Student: How does a binder cover a site where oily phenylalanines and leucines adjoin charged side chains and backbone groups that need polar partners? The target is a BlaI/MecI/CopY family transcriptional regulator from Bacillota, and the design is an 89-residue helical minibinder.

Target: MEQYKLGEMEQKFADLIWLHAPIPSGELVKLCAKELSWKKSTTYTMLKRLCDRGIFENYKGRVTALMSREDFTAAQGEQFLSETFGGSLPRFFAAFTRRNKLSAKEINELQQLIDQHKEE

Starting design: SIAAIMRKLISLQLRLLRKKKKLKKEIKGMPKEEKREKKREFYQENAPETQEINKLMFKLENALGEAGPFFAPIFNYILSSLFEEEEEQ

The two are predicted to dock like this:
């Protein structure tokens, strides 16, 4: 449970790695200097933390994922749905419709795609 | 549009989930270091697909603003749950 929980800065760093991996560690350092204003030492310290947790690996100077971002966040998704919406998908979708993020038509289209895939 | 992004994500993620299921079966019972090597190879081989999924998910999250951080985890949970139900059939 807590293995899949990241602080705000850890999440930003992890997202950057998932977007660019596999990536040479030297290139990751340059990317973090540009995007996060991090020193080289900060990047390697944070990378070691995430590697120790089994999320990424620095193998022979190349940083790769050992799990997808999707797998990492799915456990959080169950908890978020339960805690925020009482486990209710309709309440989850209604919140997005209320804020005009997704129309009722778009929600219906997504539901139909999900239902169609279950049959397949 | 947001719906178009979600349709592409569903297709790509479900395809990758099928590959992950195959990987899990292949590495079952292997020593820890051998499992790590197989996972490394899998994600290197599938990097273009995973990078595309990540780009689309970040685009979706940005489009959803403050709701993005809640939506992505729940969306991924739904897809994972759907795949597991399909597996039991």
């Amino acid at each position: 449970m807590e293995q899949y929980k990241l602080g705000e800065m850890e999440q930003k760093f992890a997202d950057l790695i998932w977007l660019h991996a596999p990536i040479p560690s030297g290139e990751l350092v340059k990317l973090c200097a540009k995007e996060l204003s991090w020193k080289k030492s900060t990047t390697y310290t944070m990378l070691k933390r995430l590697c120790d947790r089994g999320i990424f690996e620095n193998y022979k100077g190349r940083v790769t994922a050992l799990m997808s971002r999707e797998d990492f966040t799915a456990a959080q998704g169950e908890q978020f749905l339960s805690e925020t919406f009482g486990g209710s998908l309709p309440r989850f979708f209604a919140a997005f419709t209320r804020r005009n993020k997704l129309s009722a038509k778009e929600i219906n289209e997504l539901q139909q795609l999900i239902d169609q895939h279950k049959e397949e | 549009s947001i719906a178009a992004i979600m349709r592409k994500l569903i297709s790509l993620q479900l395809r990758l989930l099928r590959k992950k299921k195959k990987l899990k079966k292949e590495i079952k019972g292997m020593p820890k270091e051998e499992k790590r090597e197989k996972k490394r190879e899998f994600y290197q081989e599938n990097a273009p697909e995973t990078q595309e999924i990540n780009k689309l998910m970040f685009k979706l999250e940005n489009a959803l603003g403050e709701a993005g951080p809640f939506f992505a985890p729940i969306f991924n949970y739904i897809l994972s749950s759907l795949f597991e139900e399909e597996e039991e059939q």

Tutor: It has to bury the oily parts while replacing the hydrogen bonds that polar groups made with water. All structures and effects here come from computation, not from measurement. Each round changes the binder and is compared with the parent, the best design so far.

Student: What happens with F58L and Y77F?

Tutor: The predicted effect is negative. In the parent, F58 on helix 2 lies against target D15, L19 and R69, and Y77 on helix 3 covers target A74, G77, E78 and L81. One change removes a ring and the other a hydroxyl, but the variant has no reliable placement to show which matters.

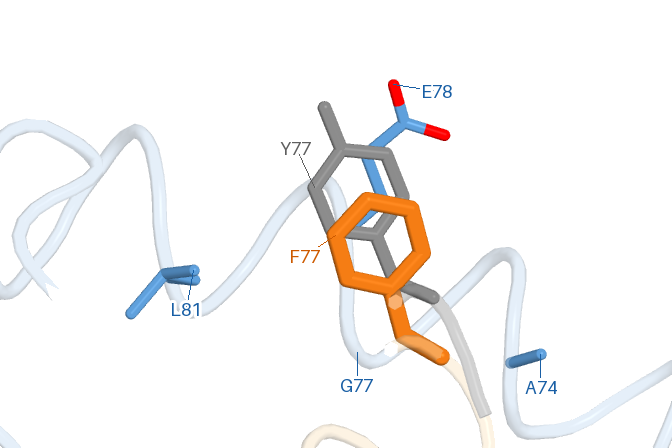
Y77F beside target A74, G77, E78 and L81, with the old side chain gray, the new one orange and target residues blue. Only one of the repeated predictions is pictured each time, with dashes for its possible hydrogen bonds; the discussion ignores those that don't recur across predictions.

Student: And I74V with N76S?

Tutor: That pair has a strongly negative predicted effect. On the parent's helix 3, I74 nestles among target G77, F80, L81, F85 and F92, while N76 hydrogen-bonds to target T73. Both replacements are shorter and might fall short of these partners, though the variant's position is too uncertain to tell.

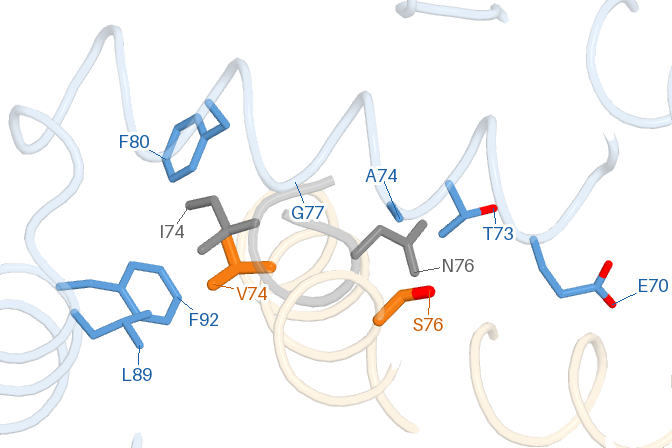
I74V and N76S with target T73, F80, F92 and nearby residues.

Student: What about M57Q and P73M?

Tutor: The predicted effect is strongly positive, and both carry forward. Binder M57 only grazes target R69, whereas glutamine's amide hydrogen-bonds to it. Binder P73 touches target T73, Q76 and F80; methionine lies over target Q76 and G77. Replacing proline may steady helix 3, and glycine leaves room for a longer neighbor. Other contacts shift too, including a new salt bridge from binder K20 to target E70, so the gain cannot be assigned to either change.

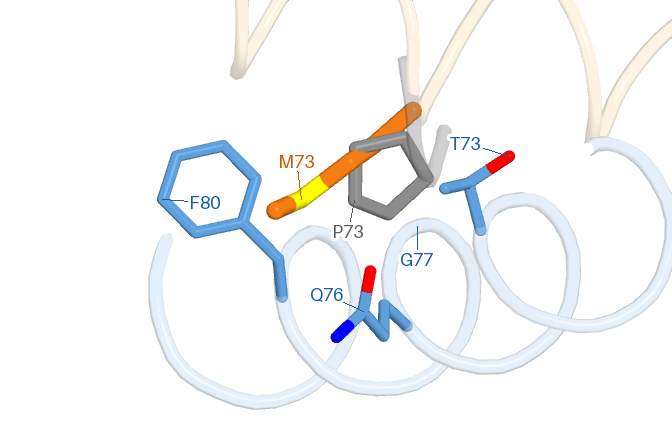
P73M with target T73, Q76, G77 and F80.

Student: How do I74S, Y77L and L82I fare?

Tutor: Their predicted effect is strongly negative. Of the contacts made by binder I74, serine keeps only target F92. Leucine at binder position 77 loses target A74 and G77, and position 82 moves from target H117 to I114 and K118. A small polar group probably suits the oily patch poorly, and leucine may not cover the target helix as a flat ring does.

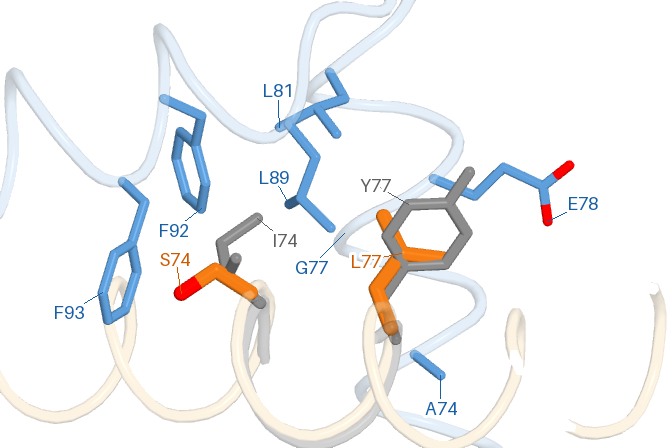
Y77L and I74S with target residues including A74, G77, L81 and F92.

Student: What if Y77L comes with A3L and R7N?

Tutor: Again the predicted effect is large and negative. On helix 1, R7N gives up a salt bridge to target E109, and A3L loses contact with target E106. Binder L77 reaches target A74 and E78 but misses G77 and L81. Lost charge pairing and thinner packing could both contribute.

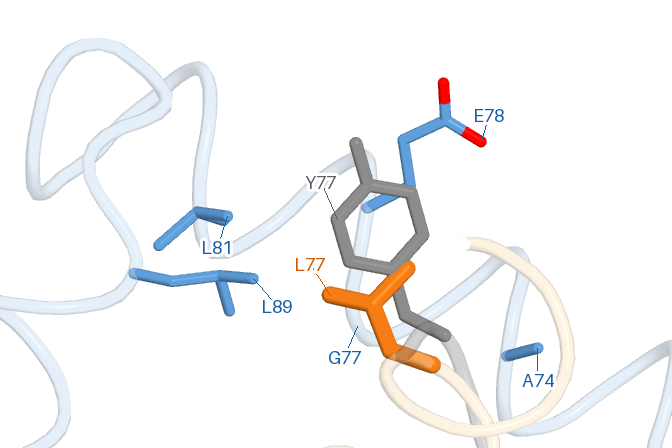
Y77L with target A74, G77, E78, L81 and L89.

Student: What do R7E, Y43H and F75K do?

Tutor: They have a strongly negative predicted effect. No dependable pose emerges, so I can only reason from the parent. R7E puts an acid where arginine pairs with target E109, and F75K puts a charge where phenylalanine meets oily target L110. Y43H shrinks the helix 2 ring that spans the target's A65 to S68 stretch.

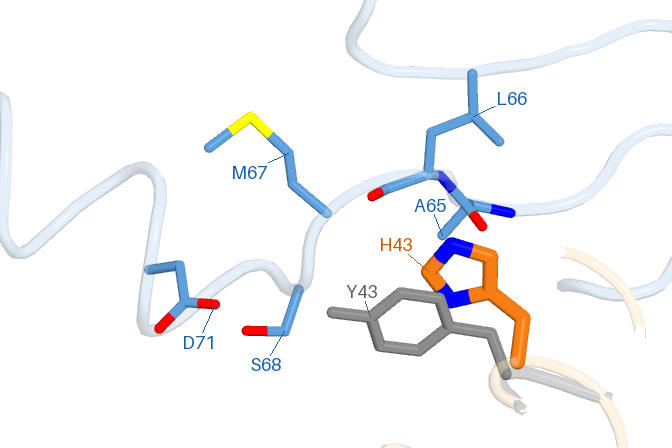
Y43H laid onto the parent's pose, with target A65, L66, M67, S68 and D71.

Student: And F70E together with N76S?

Tutor: Here the predicted effect is strongly negative. Glutamate at binder position 70 still touches target F80, as phenylalanine does. Serine at 76 stays against the target helix but loses asparagine's hydrogen bond to target T73 and its contact with target E70. That bond may matter, although this round cannot separate the changes.

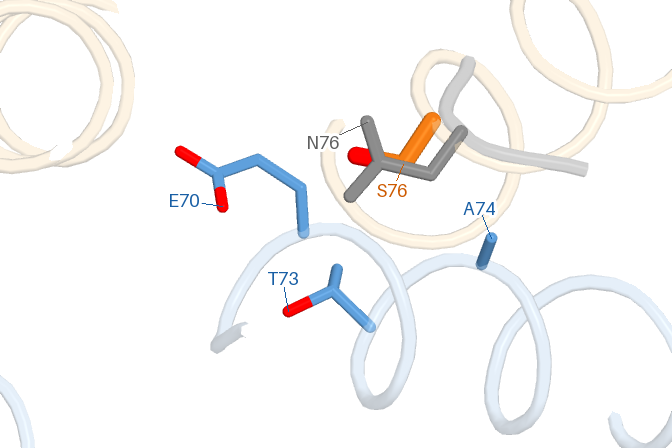
N76S with target E70, T73 and A74.

Student: What comes of E61T and F70M?

Tutor: A large negative effect is predicted. The parent's E61 forms a salt bridge with target R69, which short, neutral threonine cannot reproduce. F70M replaces the ring beside target F80 with a flexible chain. The salt bridge is a plausible cost, but there is no trustworthy structure of this variant's complex to confirm it.

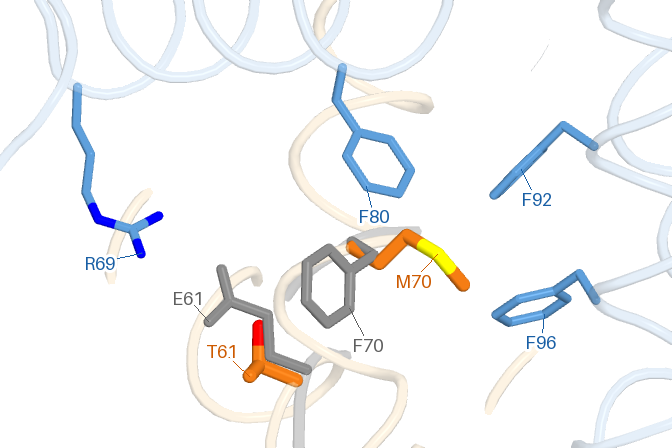
F70M and E61T with target R69, F80, F92 and F96.

Student: How about L16F, L17M and I74V?

Tutor: The predicted effect is positive, and all three join the parent. Binder positions 16 and 17, on helix 1, have little contact with the target before or after. Valine at 74 keeps target F80 and F92 but lets go of G77 and L81, and binder Q57 loses its hydrogen bond. These contacts do not explain the gain. Still, valine is tolerated here, which casts suspicion on N76S in their earlier pairing.

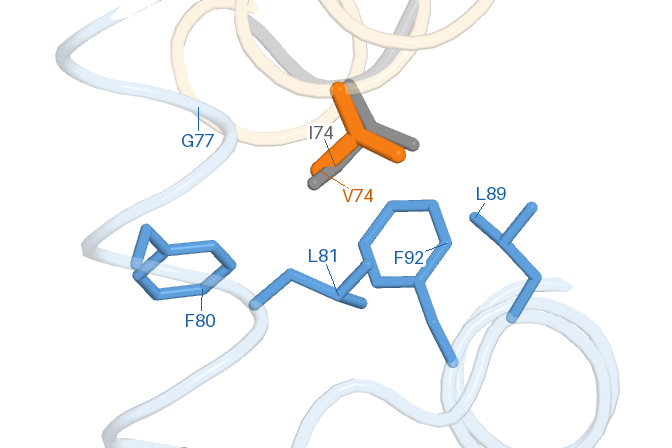
I74V with target G77, F80, L81, L89 and F92.

Student: What follows from K20E, F70E and Y77F?

Tutor: The predicted effect is neutral, so the parent stays. K20E keeps a hydrogen bond to target S68 but trades salt bridges with target E70 and D71 for a like charge near D71. Binder Y43 also loses its hydrogen bond to the target S68 backbone. Binder positions 70 and 77 keep their packing partners, which may be why those changes are tolerated.

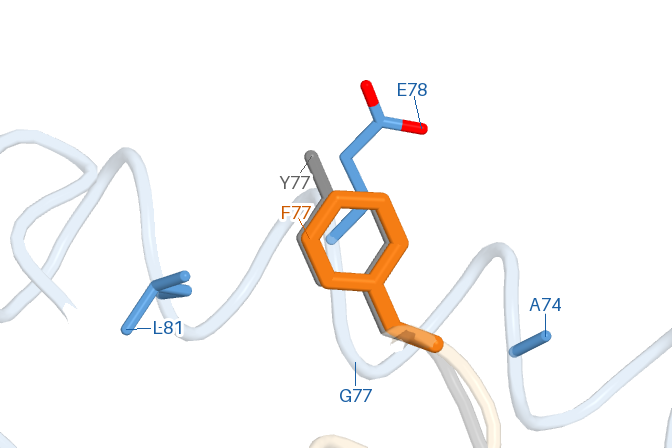
Y77F with target A74, G77, E78 and L81.

Student: And Y77F with A3S?

Tutor: This too is predicted to be neutral, and neither is kept. Binder position 3 only brushes the target either way, and F77 still covers target A74, E78 and L81. The hydroxyl seems dispensable, making F58L the likelier cost in the first round, though that parent differs.

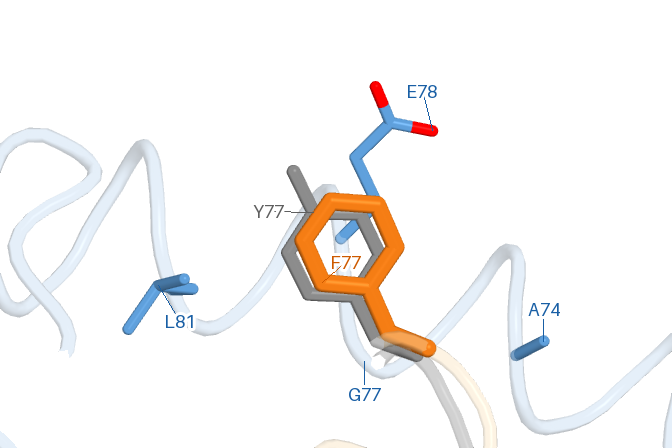
Y77F shown alongside target A74, G77, E78 and L81.

Student: What about K39R and N76S?

Tutor: The predicted effect is strongly negative. Binder position 39, on helix 2, remains at the fringe near target L66. Serine again loses the hydrogen bond to target T73 and the contact with target E70, and the return of binder Q57's hydrogen bond does not compensate. Asparagine's longer reach appears important.

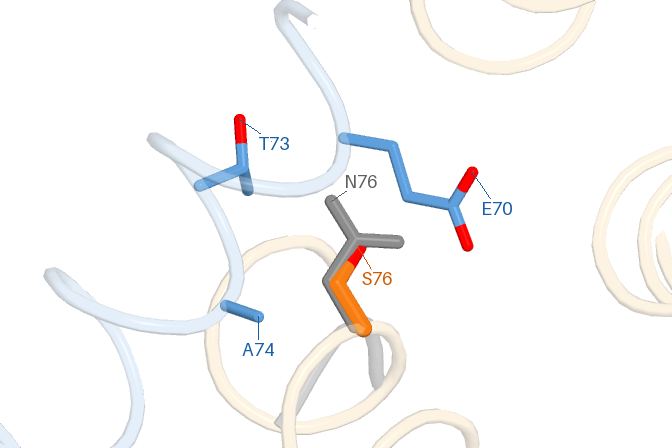
N76S beside target E70, T73 and A74.

Student: Suppose K39R comes with K20E instead?

Tutor: Then the predicted effect is neutral, and the parent stands. Binder R39 only skims the surface, while E20 loses lysine's salt bridges but still bonds to target S68. Since K39R is tolerated here, N76S probably accounts for the previous round's loss.

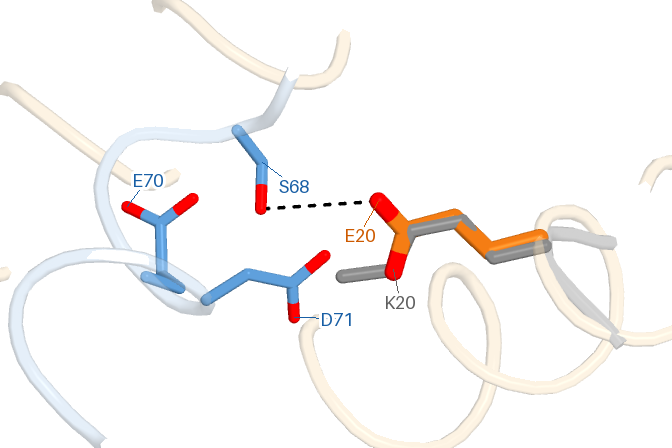
K20E with target S68, E70 and D71.

Student: How do K39I, Y43F and F71L turn out?

Tutor: Negative, in the prediction. Isoleucine at 39 settles against target L66, which lysine barely reaches. Phenylalanine at 43 keeps the ring contacts but cannot hydrogen-bond to the target S68 backbone. Leucine at 71 keeps target F92 and F96 but loses L102, and binder V74 loses target F80. The backbone bond also disappears in neutral rounds, so weaker packing by helix 3 may be the better explanation.

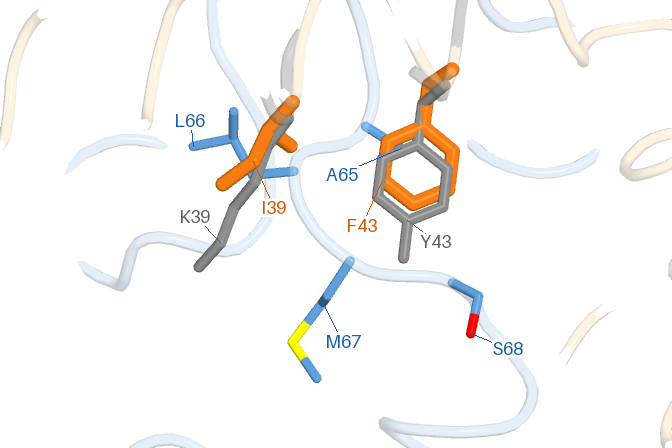
Y43F and K39I with target A65, L66, M67 and S68.

Student: What happens with K20E, N54T and F70E?

Tutor: Essentially no effect is predicted, and none carries forward. Binder N54 hydrogen-bonds to the backbone of target W18; threonine drops that bond, keeps target R69 and adds contact with target L19, perhaps an even trade. Binder E20 again sits near target D71, and the glutamate at binder position 70 still meets target F80.

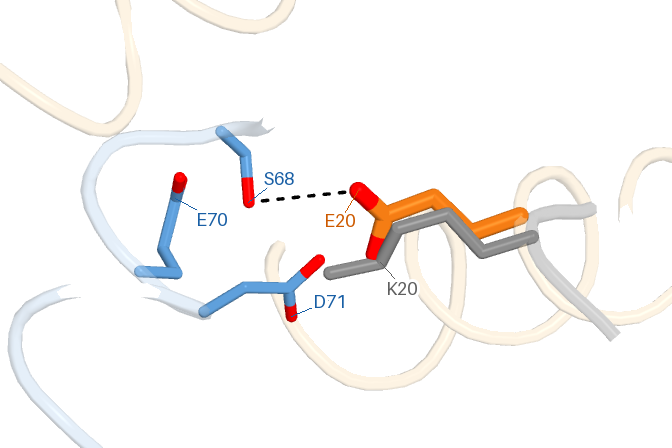
K20E beside target S68, E70 and D71.

Student: And K20E with T50S?

Tutor: The predicted effect is neutral, leaving the parent in place. Binder position 50 has no consistent target contact with either side chain. K20E once more keeps the bond to target S68 while losing its salt bridges, suggesting that these add little net benefit, possibly because water competes for the charges.

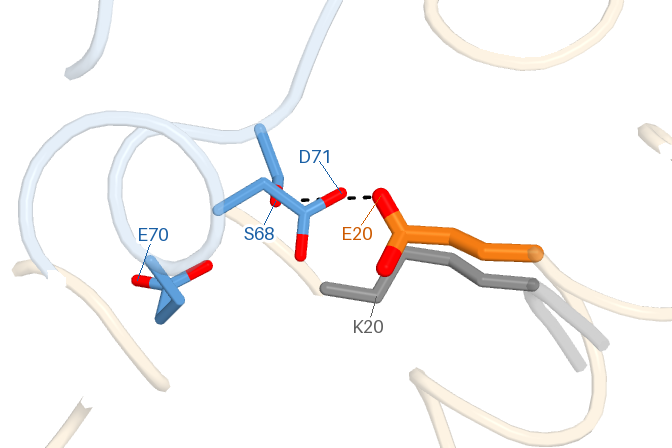
K20E and target residues S68, E70 and D71.

Student: Which design comes out best overall?

Tutor: The one carrying L16F, L17M, M57Q, P73M and I74V. Their combined predicted effect relative to the start is strongly positive, and the interface is modelled with confidence.

Final design: SIAAIMRKLISLQLRFMRKKKKLKKEIKGMPKEEKREKKREFYQENAPETQEINKLQFKLENALGEAGPFFAMVFNYILSSLFEEEEEQ

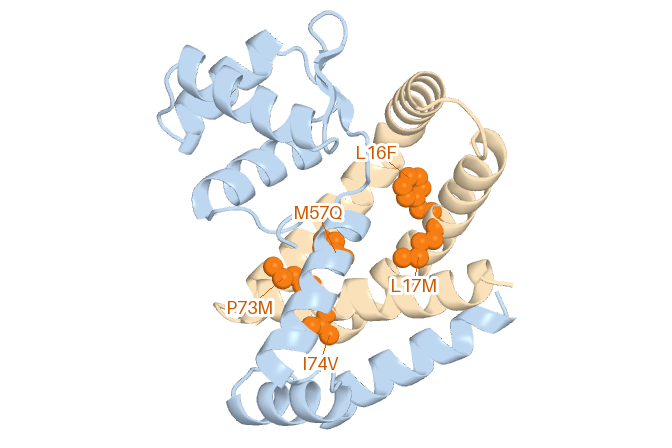
The whole final complex, with the target pale blue, the binder pale orange and side chains that differ from the start as orange spheres.

Student: So what does this target want from a binder?

Tutor: The predictions favor a hydrophobic face on helix 3, with binder F71, V74, F75 and I78 against the target's phenylalanines and leucines. Position 74 accepts isoleucine or valine, and 77 appears to want an aromatic ring, with or without a hydroxyl. Beside them, the best-supported polar preference is binder N76 reaching target T73, although it is never changed alone. Binder Q57 and M73 are favored as a pair.

On helix 2, the favored designs keep rings at 43 and 58, and E61 opposite target R69. On helix 1, they keep R7 opposite target E109. These preferences are inferred from grouped changes, as is the tolerance for glutamate at binder positions 20 and 70 and threonine at 54. The predictions argue against serine at 76, leucine in place of the rings at 58, 71 or 77, polar or charged groups at 74 and 75, and removing the charge pairing at 7 or 61.